Designing a minibinder against Pyrfu_0569

The binder covers a surface of the UPF0235 protein Pyrfu_0569, from Pyrolobus fumarii, where helices and loops meet a strand. This patch offers small hydrophobic side chains, exposed backbone groups, tyrosines, a glutamate and several arginines. All structures and binding effects described here are computational predictions, with no experimental measurements behind them.

The target sequence is MSMEEKIRSILEKHVYDGPGYVDIIVYVKPEQRESKLVLEGDDLVFHTVEPDVAGRPNADLVRYLAQLLNIPTSRVEVVYGTRDTTKRVRIYEVDRDTVIEALVKVLASSEESS

The starting binder, 70 residues long, is NETENERIIRRLYRRIRPLRRIHRYLHQRHLRAIEAEDDEEAERLNIRHSRLDHILMRLDAEYERRRAAQ

The predicted pose of the binder on its target:
Amino acid sequence: MSMEEKIRSILEKHVYDGPGYVDIIVYVKPEQRESKLVLEGDDLVFHTVEPDVAGRPNADLVRYLAQLLNIPTSRVEVVYGTRDTTKRVRIYEVDRDTVIEALVKVLASSEESS
Amino acid sequence: NETENERIIRRLYRRIRPLRRIHRYLHQRHLRAIEAEDDEEAERLNIRHSRLDHILMRLDAEYERRRAAQ
């Protein structure tokens, strides 16, 4: 199984369709050296440089995903887990394949840099 | 005629939709407060939409449970 096939397999447990949106389940780690998405075991993890103050990690996550998908931040919302480490993020007006492909690309790049 | 369960589902949906709109509005305001480096406003908004998040989580769970039981 290729690295991309392995990443897609893991993402099946973290990416969900809804009417007019796609949800992503992500764990957030604050105060990291770099803001990026990585896989840690079977978990999708967002490292953020931001301290866990005033919801700064959520804002960084929203901006990161909006930039990754080339969409406005108004289409990205933390719908559950606003103050929890595990968050459910909703991305409006995007199809699942677009989200999956963007995630595979960035996660494959992260794995090769390690 | 609509069953009692269907009536409850409709009432839940009617509650959830406007609360989701408010949550999304507060979320956008929070992002703007962060951009403006207004940490006091960002914290106030973070608390407000977090409380609404808990309300919505409970309502969404009940809605889905009743939908699945049909």

The binder's first helix lies against the target's Glu77, Val62 and Ala59, while its second runs past the target's Ala54, Thr82 and Tyr80. Each mutant is made from the running best, initially the starting binder, and compared with it.

How does predicted affinity change with His30→Phe + Met57→Lys? It rises, and this mutant becomes the running best. In the first helix, His30 hydrogen-bonds to the backbone of target Ala54 and touches Gly55. Phe30 gives up that bond but spreads across the target's Gly55, Asn58 and Ala59, a patch that plausibly suits a flat, nonpolar ring. In the second helix, Lys57 rests against target Tyr80 as methionine did. The ring is a tempting explanation, but neither replacement is tested alone.

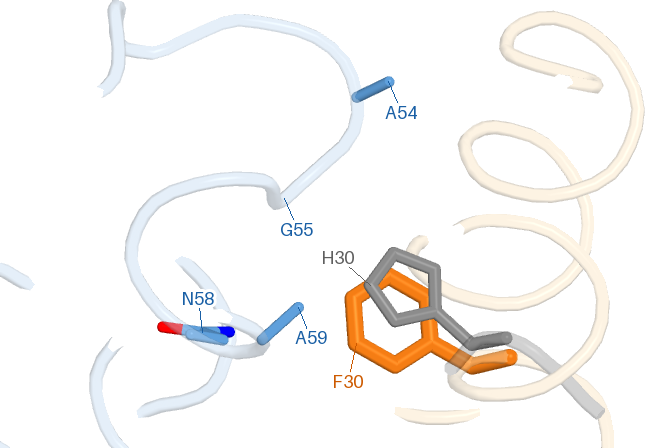
His30→Phe, with the old side chain in gray, the new one in orange, and target Ala54, Gly55, Asn58 and Ala59 in blue. These views use one predicted model apiece and draw its polar contacts as dashes; the description keeps to bonds found in a majority of the models.

Is Asp53→Asn + Lys57→Asp bad news for binding? Yes, predicted binding suffers greatly, and the pair is dropped. Asp53, in the second helix, hydrogen-bonds to the target's loop at Gly81 and Thr82, whereas Asn53 bonds to the backbone of Val79 and Tyr80. Asp57 still meets target Tyr80, but with the opposite charge and less hydrocarbon to lay against the ring. Either change could be responsible.

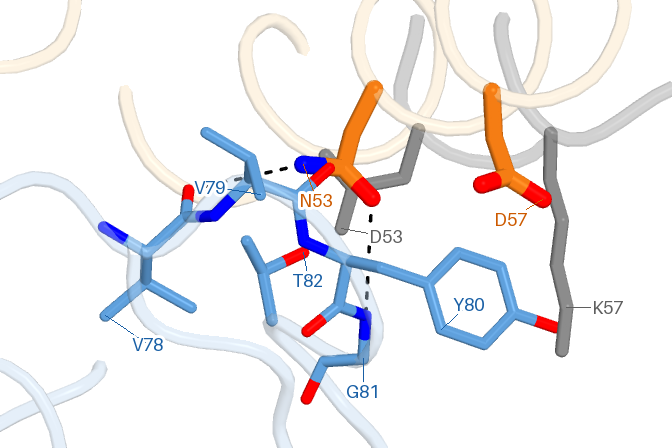
Asp53→Asn + Lys57→Asp beside target residues Val78 through Thr82.

Following Arg24→Trp + Ile34→Val, how does the binder compare with the running best? It is predicted to bind comparably, so neither first-helix replacement is kept. Trp24 preserves arginine's hydrogen bonds with target Ser74 and Glu77, and leans on Ser74 in place of Tyr92. The shorter Val34 still reaches target Ala59 but loses Arg56. Both may be tolerated, or their effects may cancel.

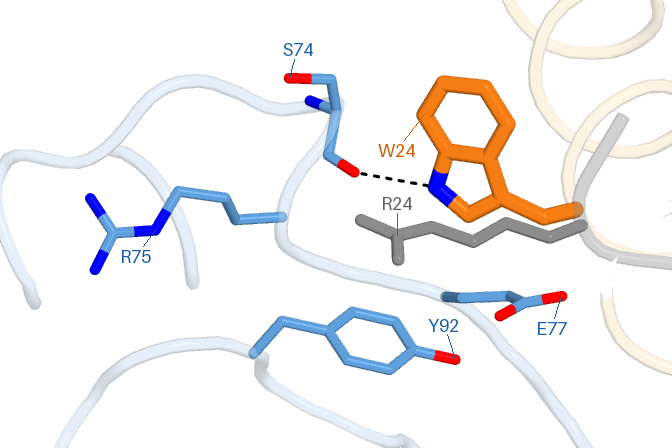
Arg24→Trp with target Ser74, Arg75, Glu77 and Tyr92.

What impact does Leu56→Trp have on binding strength? Computed strength decreases, so leucine stays. Leu56, in the second helix, only grazes target Tyr80, while tryptophan lies against both Val79 and Tyr80. However, the binder's His49 loses its hydrogen bond to target Thr82, and Ser50 loses contact with that residue too. The bulky ring may gain its place by shifting the helix.

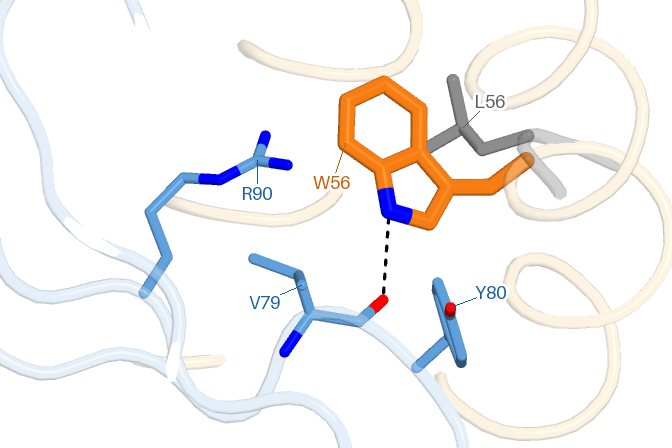
Leu56→Trp with target Val79, Tyr80 and Arg90.

Does binding get worse or better with Arg24→Met + Phe30→Leu? Much worse, according to the prediction, and both are discarded. Methionine lacks arginine's charge and side-chain hydrogen bonding near target Ser74 and Glu77, and leucine lacks the flat face that covered target Gly55, Asn58 and Ala59. This mutant cannot be placed reliably on the target, so these explanations remain guesses.

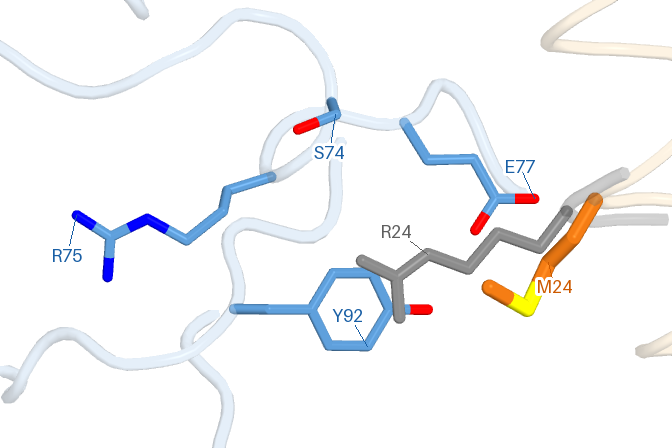
Arg24→Met with target Ser74, Arg75, Glu77 and Tyr92.

Is Arg24→Asn + His49→Tyr expected to enhance or reduce affinity? It is expected to reduce it, and the running best stands. Asn24 hydrogen-bonds to target Glu77 but no longer reaches Ser74 or Tyr92. In the second helix, Tyr49 stays against target Thr82 without histidine's hydrogen bonds to that residue and the Val78 backbone. Shorter reach at one position or extra bulk at the other could explain the loss.

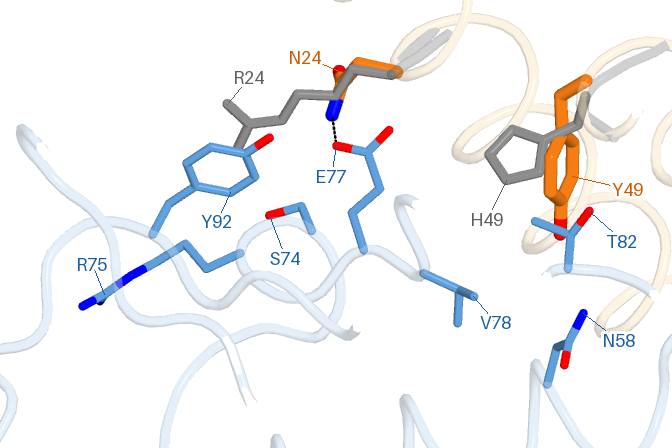
Arg24→Asn + His49→Tyr with target residues including Ser74, Glu77, Val78, Thr82 and Tyr92.

What happens to predicted affinity with Phe30→Tyr + Asp53→Tyr? It falls sharply, and neither is kept. Tyr30 hydrogen-bonds to target Asn58 but gives up phenylalanine's broad contact. Tyr53 lies on target Val79 and Tyr80 without aspartate's bonds to the loop. The salt bridge from binder Asp39 to target Arg56 also disappears, suggesting that the pair disturbs the wider fit.

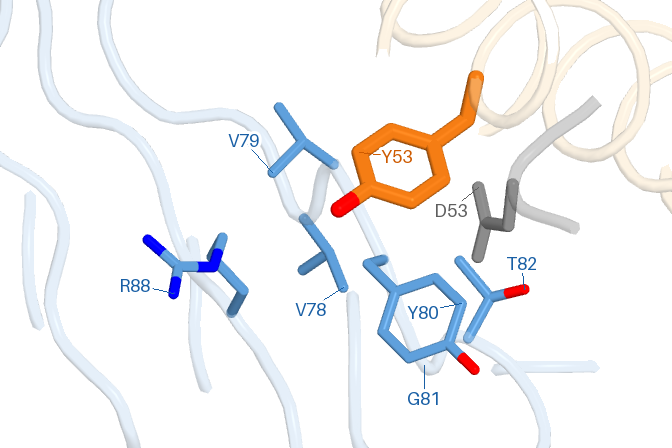
Asp53→Tyr with target Val78 through Thr82 and Arg88.

Does Glu43→Lys + Leu56→Thr spell trouble for binding? Yes, modelled binding suffers, and the mutant is set aside. Glu43, in the second helix, forms a salt bridge with target Arg83. Lysine keeps the contact with target Ala54, but its positive charge cannot pair with arginine. Thr56, like leucine, hardly reaches target Tyr80. The lost bridge is the likelier cause, though it is not isolated here.

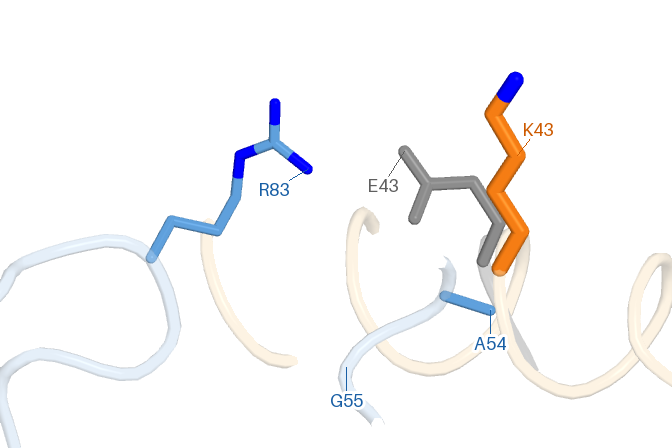
Edit Glu43→Lys with target Ala54, Gly55 and Arg83.

After Leu31→Met, how does the binder measure up to the running best? Its predicted binding is comparable, and leucine is retained. Both side chains extend from the first helix onto target Ala59 and Val62, so this hydrophobic patch seems to accept a flexible chain as readily as a branched one.

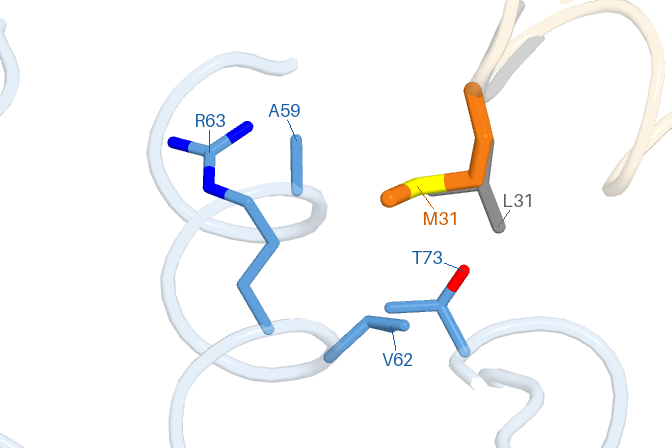
Leu31→Met with target Ala59, Val62, Arg63 and Thr73.

How do Arg20→Lys + Glu43→Arg affect binding strength? Predicted strength decreases greatly, so both are dropped. Arg20, in the first helix, sits near target Arg90, while Lys20 finds no lasting contact. Arg43 still touches target Ala54 but forfeits the salt bridge to Arg83, and binder Ile34 loses target Arg56. Charge reversal at position 43 again accompanies a loss, although position 20 may contribute.

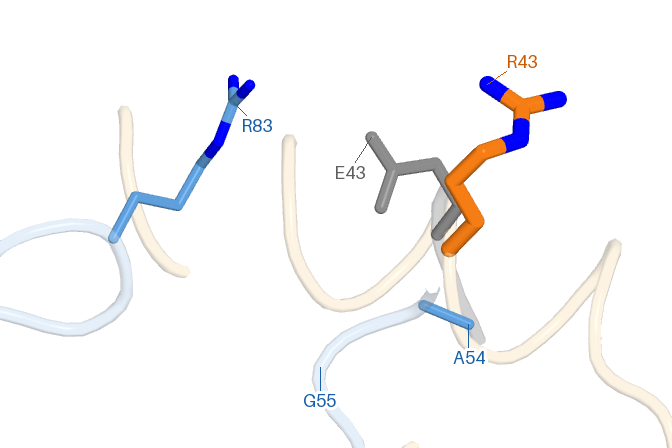
Glu43→Arg with target Ala54, Gly55 and Arg83.

Is binding worse or better with Arg20→Leu? Far worse, the prediction says, and arginine stays. Removing a positive charge near target Arg90 might seem helpful, yet leucine only brushes that residue and Glu77. Binder His49 also loses its hydrogen bond to target Thr82. These contacts do not explain so large a drop.

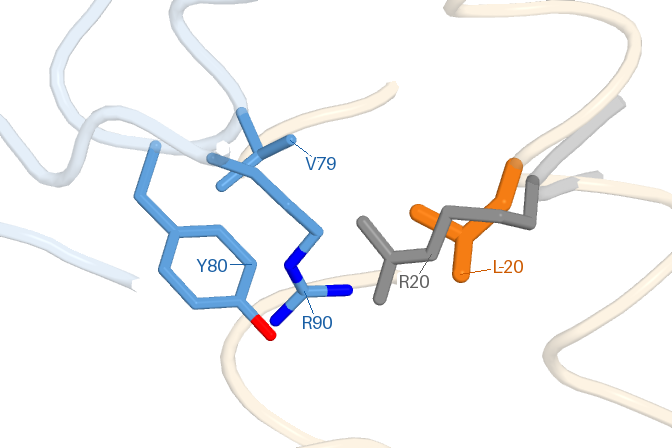
Arg20→Leu with target Val79, Tyr80 and Arg90.

Should we expect Ser50→Gly to enhance or reduce affinity? It is expected to do neither, and it is not adopted. Ser50, in the second helix, rests against target Thr82 and Arg83, whereas glycine keeps only a faint contact with Thr82. Serine's contacts apparently contribute little.

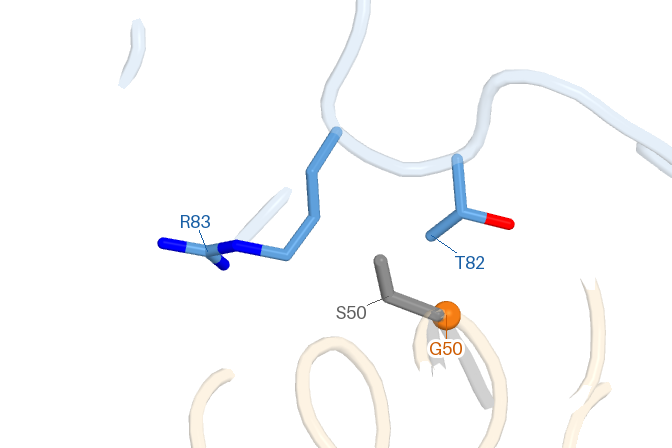
Ser50→Gly with target Thr82 and Arg83.

How does predicted affinity respond to Asp53→Trp? It holds steady, leaving the running best unchanged. Tryptophan trades the hydrogen bonds to target Gly81 and Thr82 for broad contact from Val78 through Gly81 and a bond to the Val79 backbone. Meanwhile, binder His27 and Phe30 lose their packing against target Val78 and Asn58, respectively. The gains and losses may balance.

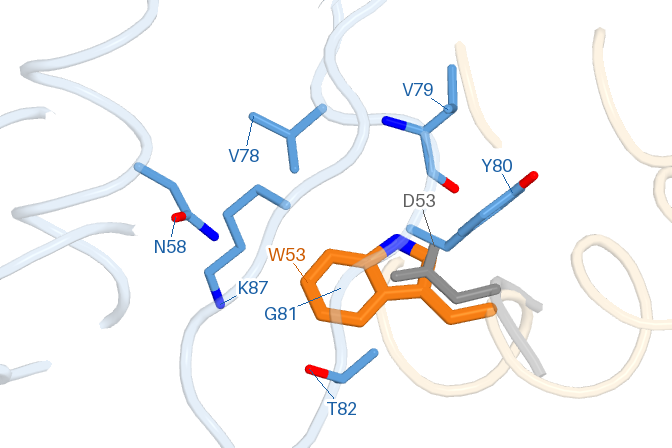
Asp53→Trp with target Asn58, Val78 through Thr82 and Lys87.

Is His23→Val bad news for binding? Yes, computed binding suffers badly, so histidine stays. From the first helix, His23 hydrogen-bonds to target Glu77 and lies against both it and Val79. Valine is short and nonpolar, and scarcely reaches the glutamate. Neighboring Arg24 also loses its hydrogen bonds to target Ser74 and Glu77, suggesting that histidine helps seat this stretch of helix.

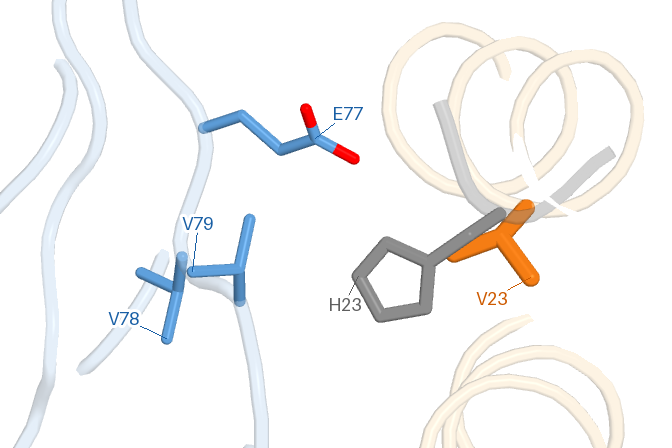
His23→Val with target Glu77, Val78 and Val79.

Following Asp53→Gly, how does the binder compare with the running best? It is predicted to bind better and becomes the new running best. Glycine gives up the hydrogen bonds to target Gly81 and Thr82 and only skims Val79 and Tyr80. Even the bond from binder His23 to target Glu77 is lost, so the contacts do not explain the gain. Perhaps glycine avoids the cost of burying a charge or fitting a side chain against the target's backbone, a cost that tryptophan's broad contact may only partly repay.

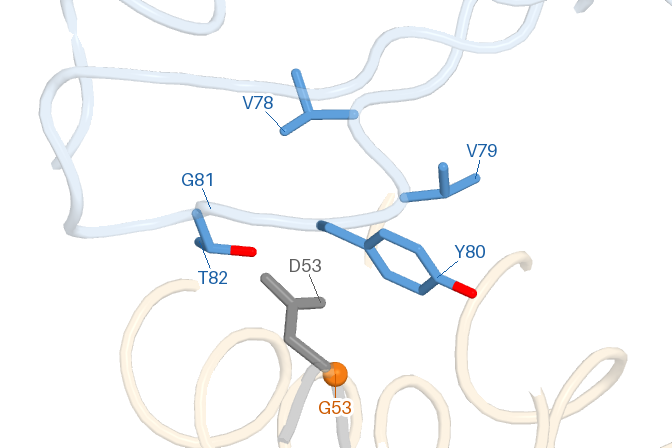
Asp53→Gly with target Val78 through Thr82.

With Gly53 in place, what does Ser50→Gly do to binding strength? Predicted strength is essentially unaffected, and serine remains. Its contacts with target Thr82 and Arg83 again dwindle to a light touch on Thr82, and binder His27 loses its packing against target Val78. Serine seems dispensable in both settings.

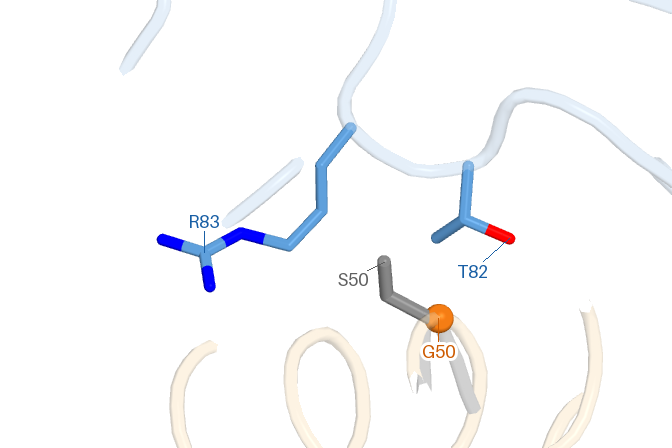
Ser50→Gly beside target Thr82 and Arg83.

Does binding get worse or better with His49→Leu? Better, by prediction, and the replacement is carried forward. Leucine gives up histidine's hydrogen bonds to target Val78 and Thr82 and makes only slight contact with the latter. Elsewhere, binder His23 regains its bond and packing with target Glu77, and binder Leu31 reaches target Thr73. Leucine favors helices and may let the first helix settle more closely, which the bulkier tyrosine may not allow.

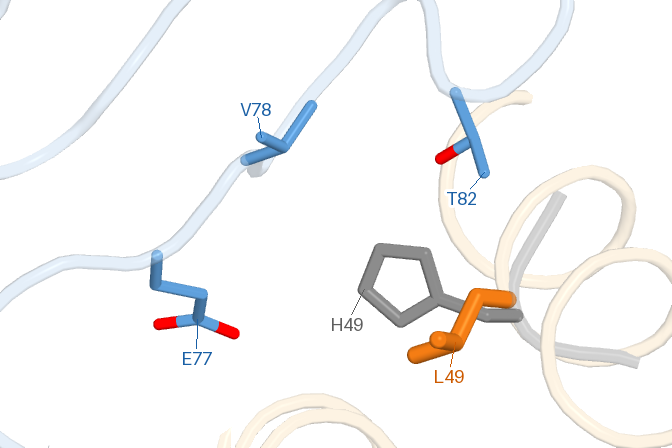
His49→Leu with target Glu77, Val78 and Thr82.

Is Leu31→Ile expected to enhance or reduce affinity? Neither is expected, so leucine stays. Isoleucine holds on to target Ala59 and Val62 but loses Thr73, while binder Gln28 gains contact with target Ser74. As with methionine, hydrophobic character seems to matter more than exact shape.

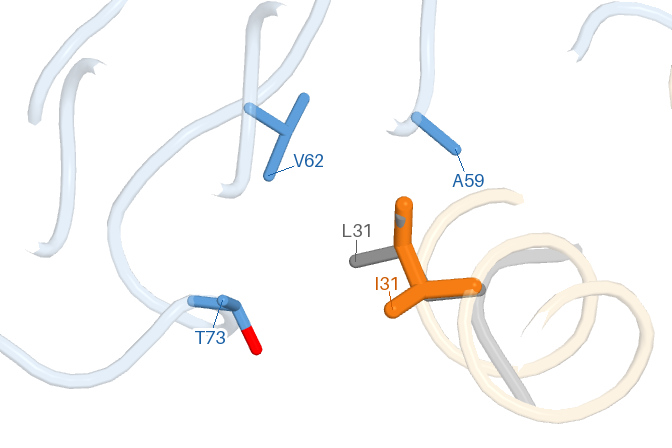
Leu31→Ile with target Ala59, Val62 and Thr73.

The best design overall carries His30→Phe + His49→Leu + Asp53→Gly + Met57→Lys. It is predicted to bind far better than the starting binder, and its interface is modelled with confidence.

Its sequence is NETENERIIRRLYRRIRPLRRIHRYLHQRFLRAIEAEDDEEAERLNIRLSRLGHILKRLDAEYERRRAAQ

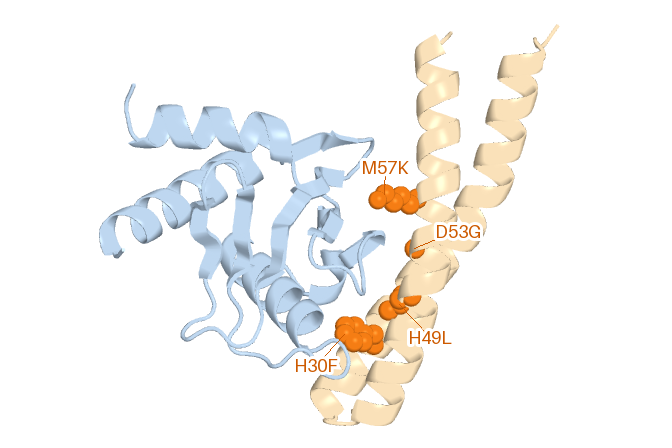
The final complex, with the target in pale blue, the binder in pale orange, and side chains that differ from the start as orange spheres.

In the binder's first helix, the predictions favor His23, Arg24 and His27 as polar partners for the target's Ser74, Glu77 and Val78. His23 has the most direct support, while position 24 accepts tryptophan in one paired mutant. Arg20 is strongly preferred to leucine, for unclear reasons. Farther along, the favored face is nonpolar: Phe30 over target Gly55, Asn58 and Ala59, a medium hydrophobic side chain at position 31, and Ile34 beside them.

In the second helix, the predictions favor a design with acidic Asp39 and Glu43 opposite target Arg56 and Arg83, and with Lys57 and Asp60 against target Tyr80. Near the target's Thr82 loop, they prefer glycine at binder position 53 and leucine at 49 to the original hydrogen-bonding residues, and accept serine or glycine at 50. They argue against valine at 23 and tryptophan at 56 and, on the weaker evidence of paired replacements, against a positive charge at 43, aspartate at 57, methionine or asparagine at 24, and leucine or tyrosine at 30.